The target is a Mor transcription activator domain-containing protein. The site considered here lies in its C-terminal half, where two helices and the loop between them present a mix of charged, polar and aromatic side chains.

Target sequence: MALNARELQFLRENYGTVGKCLSKQGIADALDKTYNEISHAIRYNGITTGDKRRSGRKLTESQKRELVQQKDRGRSSEFLAGYYGITPQHVCRVYRAAKQQKY

The binder is an antibody Fv, and its starting sequences are: VH: EVQLVQSGAEVKKPGESLKISCKGSGYTFTEQDIGWVRQMPGKGLEWMGMILLDDPTTRYSPSFQGQVTISADKSITTAYLQWSSLKASDTAMYYCARMTLLGNTTVYAPWGQGTLVTVSS VL: DIVMTQTPLSSPVTLGQPASISCRSSQSLYLSDDNNLLSWLQQRPGQPPRLLIYKASNRFSGVPDRFSGSGAGTDFTLKISRVEAEDVGVYYCMQTLESPDTFGGGTKVEIK

Structure prediction before any mutation:
């Protein structure tokens, strides 16, 4: 089933490395949709999550709390990745862990 | 050196619209996140809201939500504060300030010179 | 919202003598390690605010060493070791831990 415009906007704003960094299941739960509906919408609309390369750098627990606090204030994953010398995917991994979110 | 230059003083009547500006210079656009602060005559500082220019996200103080609009034009490194219908109670000095990271935390530096808005019948 | 309460409201000081300004927050401003997200601003007459201290105790670039900040949690102090004529103005504490960012009511420092 296709997403309406409001649902699609939510998906674009929060899936992967943007916004709340939600997984496909996270989006599905938020929109009261199935995983398969979200997966199909992502493929149909050509939505990508960007660079998958993992950083070797480790953040301290203090840095993780600072990162999460700045993410909550609206800083992008791309900005924080540059600031800490890590990847946007790493930023979102730290953020999801702090929010106790599933993939 | 980062500088913020605000638009000039305004004298308006109640009900008129207004858009004031805060133009940044001195280094990269991604470091030009802007907060807006009101200071009523003889009073203290009040946080109105902010805009993050890197990923254009706005946040408003609950006291100002729906009463003003914060926006930006990234191409000219300028943030805006606007009213659709001014009230006499909007008479105040309005400051913009750059919100940046120092020691991994948000600080406000530098500040613009301020824009005095006077709204009277 | 985090409420910031400053005392005193006015601090008349003899030139060359110390001044001390207190700020209390309605909840802890602690984030991590020794970091408390409390800033001090100075507003001289007719001028915009200027950052003096960030993270409770760190002097911003160009701020004279007669200004010092201390405290943690909910209680913070700004001290001026020897007040000079140029230090006249209003001082504000400010928190950036939780949105909306909030200010104390201000403390006026003046020469008596």
């Amino acid at each position: 089933m296709a997403l309406n415009a409001r649902e699609l906007q939510f998906l674009r704003e929060n899936y992967g490395t943007v916004g709340k960094c939600l997984s496909k299941q996270g989006i599905a739960d938020a929109l009261d949709k199935t995983y398969n509906e979200i997966s199909h919408a992502i493929r149909y609309n050509g939505i990508t999550t960007g660079d998958k390369r993992r950083s070797g750098r480790k953040l301290t627990e203090s840095q993780k709390r600072e990162l999460v606090q700045q993410k909550d204030r609206g800083r992008s994953s791309e900005f924080l990745a540059g600031y800490y010398g890590i990847t946007p995917q790493h930023v979102c991994r730290v953020y999801r862990a702090a929010k106790q979110q599933k993939y | 050196e980062v500088q913020l230059v605000q638009s000039g003083a305004e004298v308006k009547k109640p009900g008129e619209s207004l858009k004031i500006s805060c133009k940044g210079s001195g280094y990269t656009f991604t470091e030009q996140d802007i907060g807006w602060v009101r200071q009523m005559p003889g009073k203290g500082l009040e946080w109105m809201g902010m805009i993050l220019l890197d990923d254009p996200t706005t946040r408003y103080s609950p006291s100002f939500q729906g009463q003003v609009t914060i926006s930006a034009d990234k191409s000219i490194t300028t943030a805006y504060l606007q009213w659709s219908s001014l009230k006499a109670s909007d008479t105040a000095m309005y400051y913009c300030a750059r919100m940046t990271l120092l020691g991994n935390t948000t600080v406000y530096a530098p500040w613009g010179q301020g824009t005095l808005v006077t709204v009277s019948s | 919202d985090i409420v910031m309460t400053q005392t005193p409201l006015s601090s008349p000081v003899t030139l060359g003598q110390p001044a001390s300004i207190s700020c209390r927050s309605s909840q802890s401003l602690y984030l991590s390690d020794d970091n408390n997200l409390l800033s001090w601003l100075q507003q001289r007459p007719g001028q915009p605010p200027r950052l003096l201290i960030y993270k409770a105790s760190n002097r911003f670039s160009g701020v004279p060493d007669r200004f010092s900040g201390s405290g943690a949690g909910t209680d913070f102090t700004l001290k001026i070791s020897r007040v000079e004529a140029e230090d006249v103005g209003v001082y504000y504490c400010m928190q950036t831990l939780e949105s909306p960012d909030t200010f104390g009511g201000g403390t006026k420092v003046e020469i008596k």

Numbering runs sequentially along each chain and follows no antibody scheme. All structures and binding outcomes here come from computation, and none is an experimental observation.

## Trial 1: light-chain Asp33Asn

This substitution removes a negative charge from CDR-L1. The starting design cannot be placed reliably on the target, so the contacts of Asp33 are unknown. The calculation has no real preference between the two. The variant's placement is just as uncertain, and Asp33 stays.

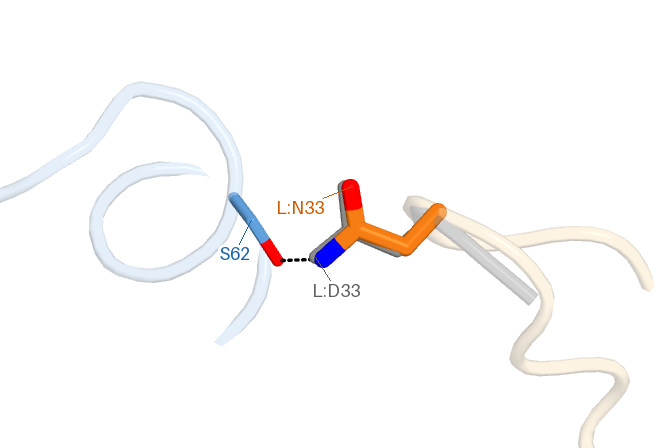
Light-chain Asp33Asn and target Ser62, with the old side chain in gray, the new one in orange and the target residue in blue. Dashes in these pictures mark polar contacts in a single prediction; some don't hold up in repeat predictions, and the text doesn't count them.

## Trial 2: light-chain Leu97Phe

In CDR-L3, an aromatic ring replaces a leucine with no assignable contacts. Predicted binding is about level with the start. There is still no dependable binding geometry to interpret, and Leu97 is kept.

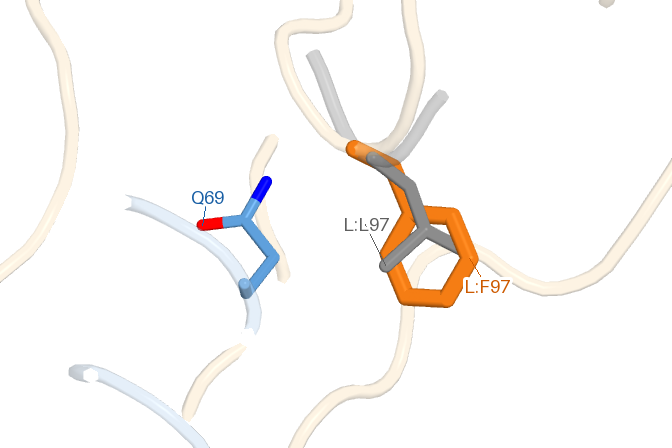
Light-chain Leu97Phe, shown with target Gln69.

## Trial 3: heavy-chain Met99Glu

Here an acid replaces a CDR-H3 methionine whose partners are likewise unknown. The variant is neither a better nor a poorer predicted binder. The added charge does not settle the Fv on the target, and the start remains the best design so far.

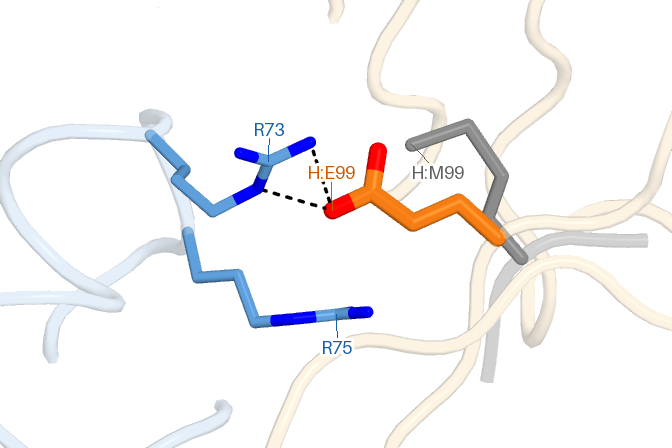
Heavy-chain Met99Glu, shown with target Arg73 and Arg75.

## Trial 4: light-chain Ser99Leu

A small polar CDR-L3 residue, again without assignable contacts, becomes larger and hydrophobic. The calculation strongly favors this substitution, and it is carried forward. The Fv now takes a defined position, with Leu99 lying against target Arg73. Arginine has a hydrocarbon stem beneath its charged tip, and leucine probably offers it a nonpolar surface that serine cannot.

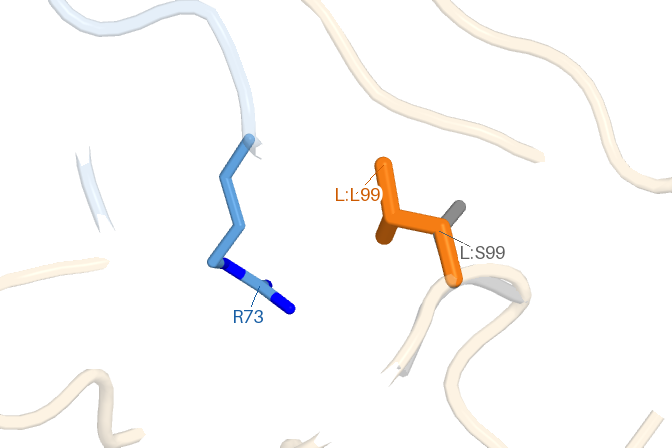
Light-chain Ser99Leu, shown with target Arg73.

## Trial 5: light-chain Asp101Trp

In the best design so far, Asp101 of CDR-L3 forms a salt bridge with target Arg73. Putting tryptophan there gives a far poorer predicted binder, so the aspartate stays. The variant has no reliable placement. Loss of the charge pair is a likely cause, though the bulk of the ring may also contribute.

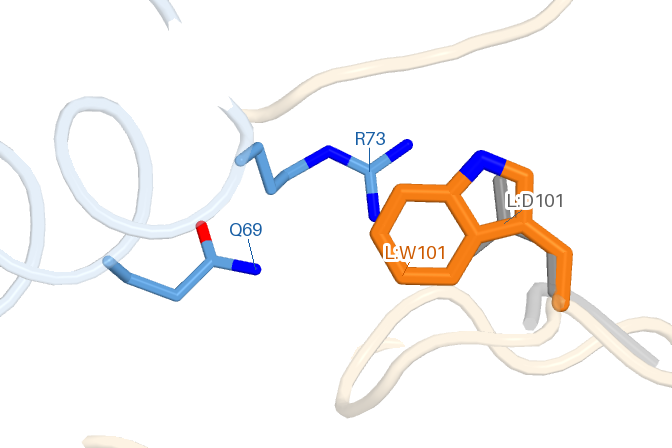
Light-chain Asp101Trp overlaid on the earlier design's pose, with target Gln69 and Arg73.

## Trial 6: heavy-chain Leu52Asn

Leu52 in CDR-H2 rests against target Gly74, and asparagine is a polar replacement of similar size. Predicted binding hardly changes, and the substitution is not adopted.

Asn52 hydrogen-bonds to the Gly74 backbone, and the backbone of heavy-chain Glu31 gains a bond to target Arg75. However, light-chain Ser32 loses its bond to target Ser62, and light-chain Asp33 comes close to the like-charged target Glu66. These gains and costs may cancel.

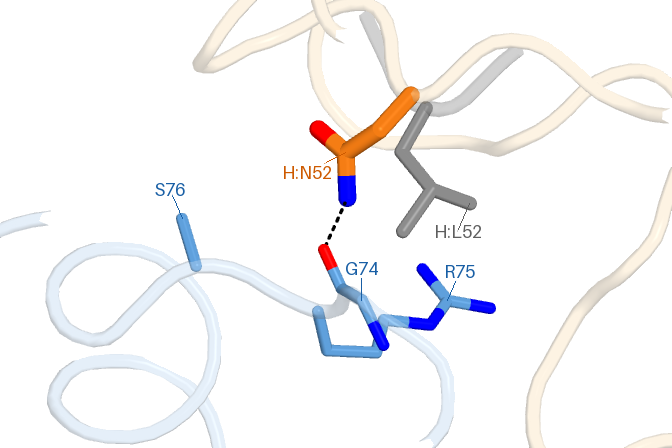
Heavy-chain Leu52Asn, with the old binder overlaid on the new pose beside target Gly74, Arg75 and Ser76.

## Trial 7: light-chain Ser32Arg

Ser32 in CDR-L1 hydrogen-bonds to target Ser62 and Glu66 and sits against Ser62 and Arg65. Arginine in its place is heavily disfavored by the calculation, and serine is retained. The complex can no longer be modelled with confidence. A long cationic side chain probably fits badly where a small hydroxyl sat, especially beside target Arg65.

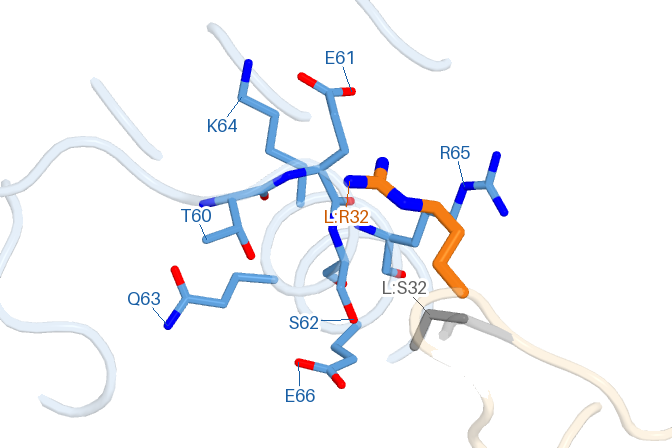
Light-chain Ser32Arg overlaid on the earlier design's pose, with target Thr60 through Glu66.

## Trial 8: heavy-chain Asn104Gly

Asn104 in CDR-H3 contacts and hydrogen-bonds to target Glu66 and Tyr83, and its backbone also bonds to Tyr83. Glycine removes the side chain altogether. The result is a better predicted binder, so this substitution joins light-chain Ser99Leu in the best design so far.

At this position only the backbone bond to Tyr83 remains, while heavy-chain Arg59 gains a hydrogen bond to the backbone of target Asp72. The local contacts do not explain the gain. Glycine may let the loop adopt a less strained shape and the heavy chain seat more comfortably.

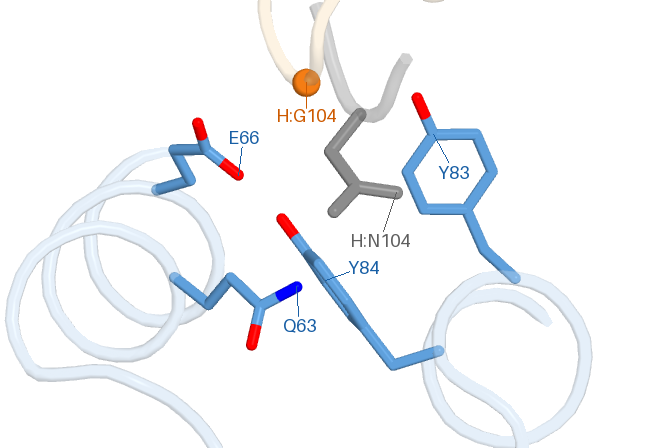
Heavy-chain Asn104Gly, shown with target Gln63, Glu66, Tyr83 and Tyr84.

## Trial 9: heavy-chain Glu31Gln

Glu31 in CDR-H1 only grazes target Arg75 and Phe79, and glutamine keeps its shape without the charge. The calculation treats the two about equally, so Glu31 stays. Gln31 lies more fully against Phe79, and the backbone of heavy-chain Gly103 gains a hydrogen bond to target Tyr83. These contacts seem to add little, and the charge appears dispensable.

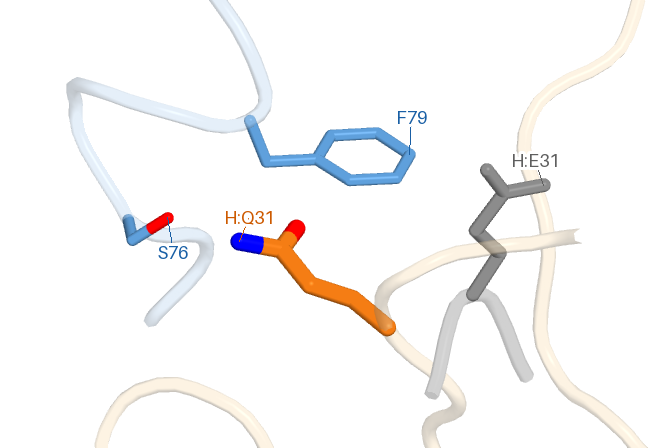
Heavy-chain Glu31Gln, shown with target Ser76 and Phe79.

## Trial 10: heavy-chain Asp54Glu

This substitution lengthens a CDR-H2 acid that hydrogen-bonds to target Ser76. It leaves predicted binding essentially unchanged and is not carried forward. Glu54 merely brushes target Ser76 and Phe79. Target Arg75 gains a bond to the backbone of heavy-chain Glu31 but loses its packing with heavy-chain Leu101. The Ser76 bond may be worth little, or its loss may be offset.

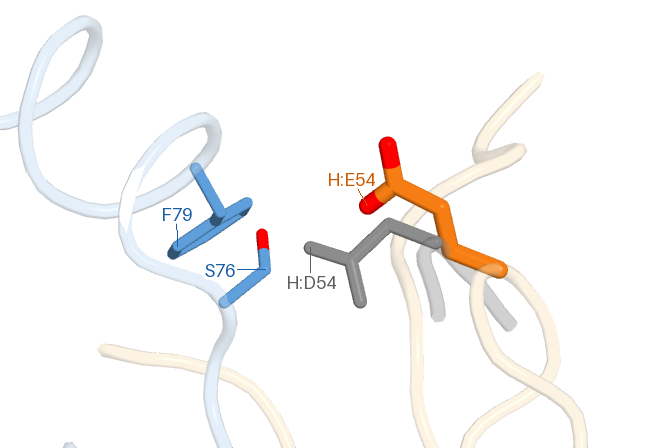
Heavy-chain Asp54Glu, shown with target Ser76 and Phe79.

## Trial 11: heavy-chain Asp55Tyr

The neighboring Asp55 makes only glancing contact with target Ser76. With tyrosine there, the design is a comparable predicted binder, and Asp55 remains. The ring lies against Ser76, while heavy-chain Asp54 gains packing with that serine and a bond to its backbone. Extra contact here apparently brings little benefit.

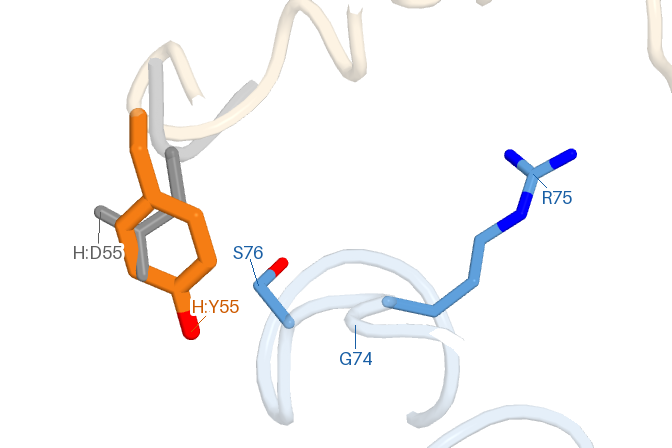
Heavy-chain Asp55Tyr, shown with target Gly74, Arg75 and Ser76.

## Trial 12: light-chain Asn35Gly

Glycine replaces a CDR-L1 asparagine in marginal contact with target Ser62 and Glu66. The calculation strongly disfavors the change, and Asn35 is kept. No trustworthy binding geometry remains, which such light contacts cannot explain. Asparagine may support the loop shape that presents light-chain Leu31 and Ser32, whereas glycine may leave it too flexible.

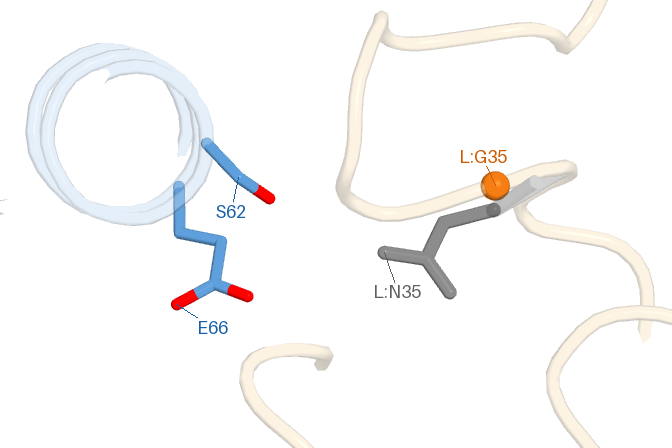
Light-chain Asn35Gly overlaid on the earlier design's pose, with target Ser62 and Glu66.

## Trial 13: heavy-chain Leu52Asn with Gly104

Leu52 still rests against target Gly74, but the substitution from trial 6 is now made in a design carrying heavy-chain Gly104. It is favored by the calculation and becomes part of the best design so far.

Asn52 again bonds to the Gly74 backbone, and the heavy-chain Glu31 backbone to target Arg75. Heavy-chain Gln32 also gains a hydrogen bond to Arg75, and the light-chain Leu31 backbone gains one to target Arg65, although heavy-chain Asp33 loses its salt bridge with Arg75. The backgrounds of the two trials differ only at heavy-chain position 104, so glycine there may allow these bonds without the earlier costs in CDR-L1.

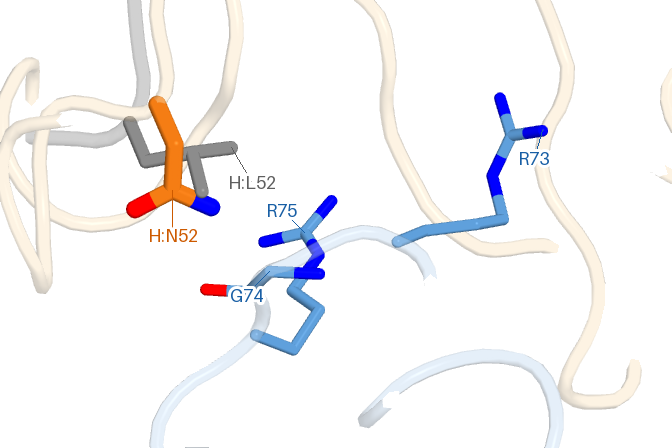
Heavy-chain Leu52Asn, shown with target Arg73, Gly74 and Arg75.

## Trial 14: heavy-chain Thr100Asp

Thr100 in CDR-H3 is just within reach of target Arg75, and aspartate adds a negative charge there. The calculation is largely indifferent, so threonine stays. Asp100 touches Arg75 just as lightly and forms no salt bridge, suggesting that opposite charges also need suitable geometry to help.

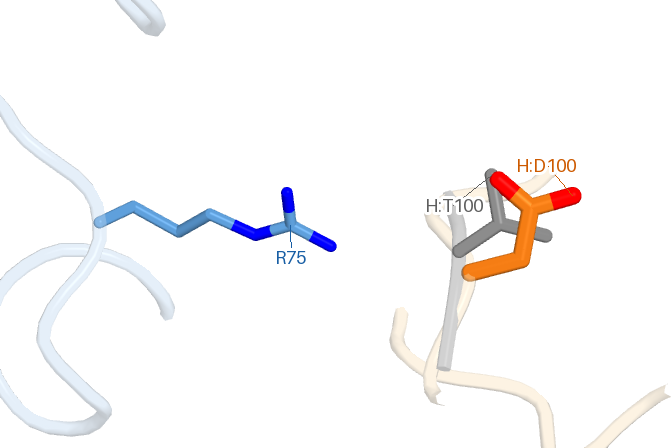
Heavy-chain Thr100Asp, shown with target Arg75.

## Trial 15: light-chain Leu31Tyr

Leu31 in CDR-L1 lies across target Arg65, Glu66 and Gln69, with its backbone hydrogen-bonded to Arg65. Tyrosine makes the design a much poorer predicted binder, and leucine is retained. Tyr31 still contacts Arg65 and Gln69 and bonds to the Arg65 backbone, but the Glu66 packing and the bond from its own backbone are gone. The longer, rigid side chain probably keeps the loop from sitting snugly on the helix.

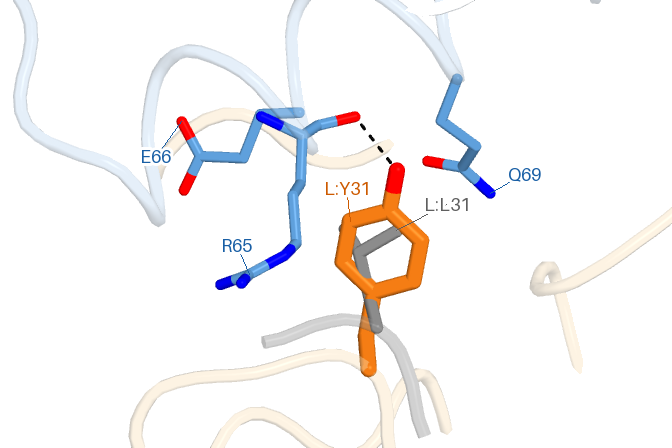
Light-chain Leu31Tyr, shown with target Arg65, Glu66 and Gln69.

## The best design and what the target wants

The best design overall combines light-chain Ser99Leu with heavy-chain Asn104Gly and Leu52Asn. It is a far better predicted binder than the start, though confidence in its modelled interface is only moderate.

Its sequences are: VH: EVQLVQSGAEVKKPGESLKISCKGSGYTFTEQDIGWVRQMPGKGLEWMGMINLDDPTTRYSPSFQGQVTISADKSITTAYLQWSSLKASDTAMYYCARMTLLGGTTVYAPWGQGTLVTVSS VL: DIVMTQTPLSSPVTLGQPASISCRSSQSLYLSDDNNLLSWLQQRPGQPPRLLIYKASNRFSGVPDRFSGSGAGTDFTLKISRVEAEDVGVYYCMQTLELPDTFGGGTKVEIK

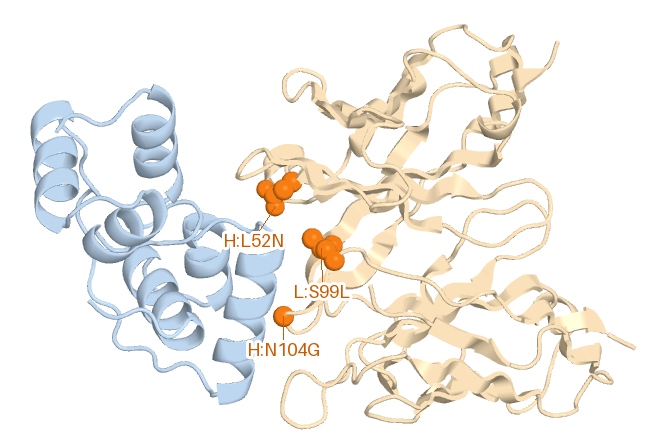
The whole final complex, with the target in pale blue, the binder in pale orange and side chains that differ from the start as orange spheres.

The predictions favor surrounding target Arg73 with complementary chemistry: an aliphatic side chain at light-chain position 99 and an acid at light-chain position 101. Heavy-chain Thr106 and the backbone of light-chain Thr96 also bond to this arginine. Along the same helix, from target Ser62 to Gln69, they favor light-chain Leu31 for packing, a small polar Ser32, and Asn35, possibly for loop shape.

On the heavy-chain side, they favor glycine at position 104, beside target Tyr83, and with it an asparagine at position 52 to bond to the backbone of target Gly74. Heavy-chain Leu101 fits among target Gln70, Arg75, Phe79 and Tyr83, although no trial tests its contribution.

The changes tried at heavy-chain positions 31, 54, 55 and 100 offer no clear predicted gain. What the predictions advise against is bulky replacement of light-chain Leu31, Ser32 or Asp101, and glycine in place of light-chain Asn35.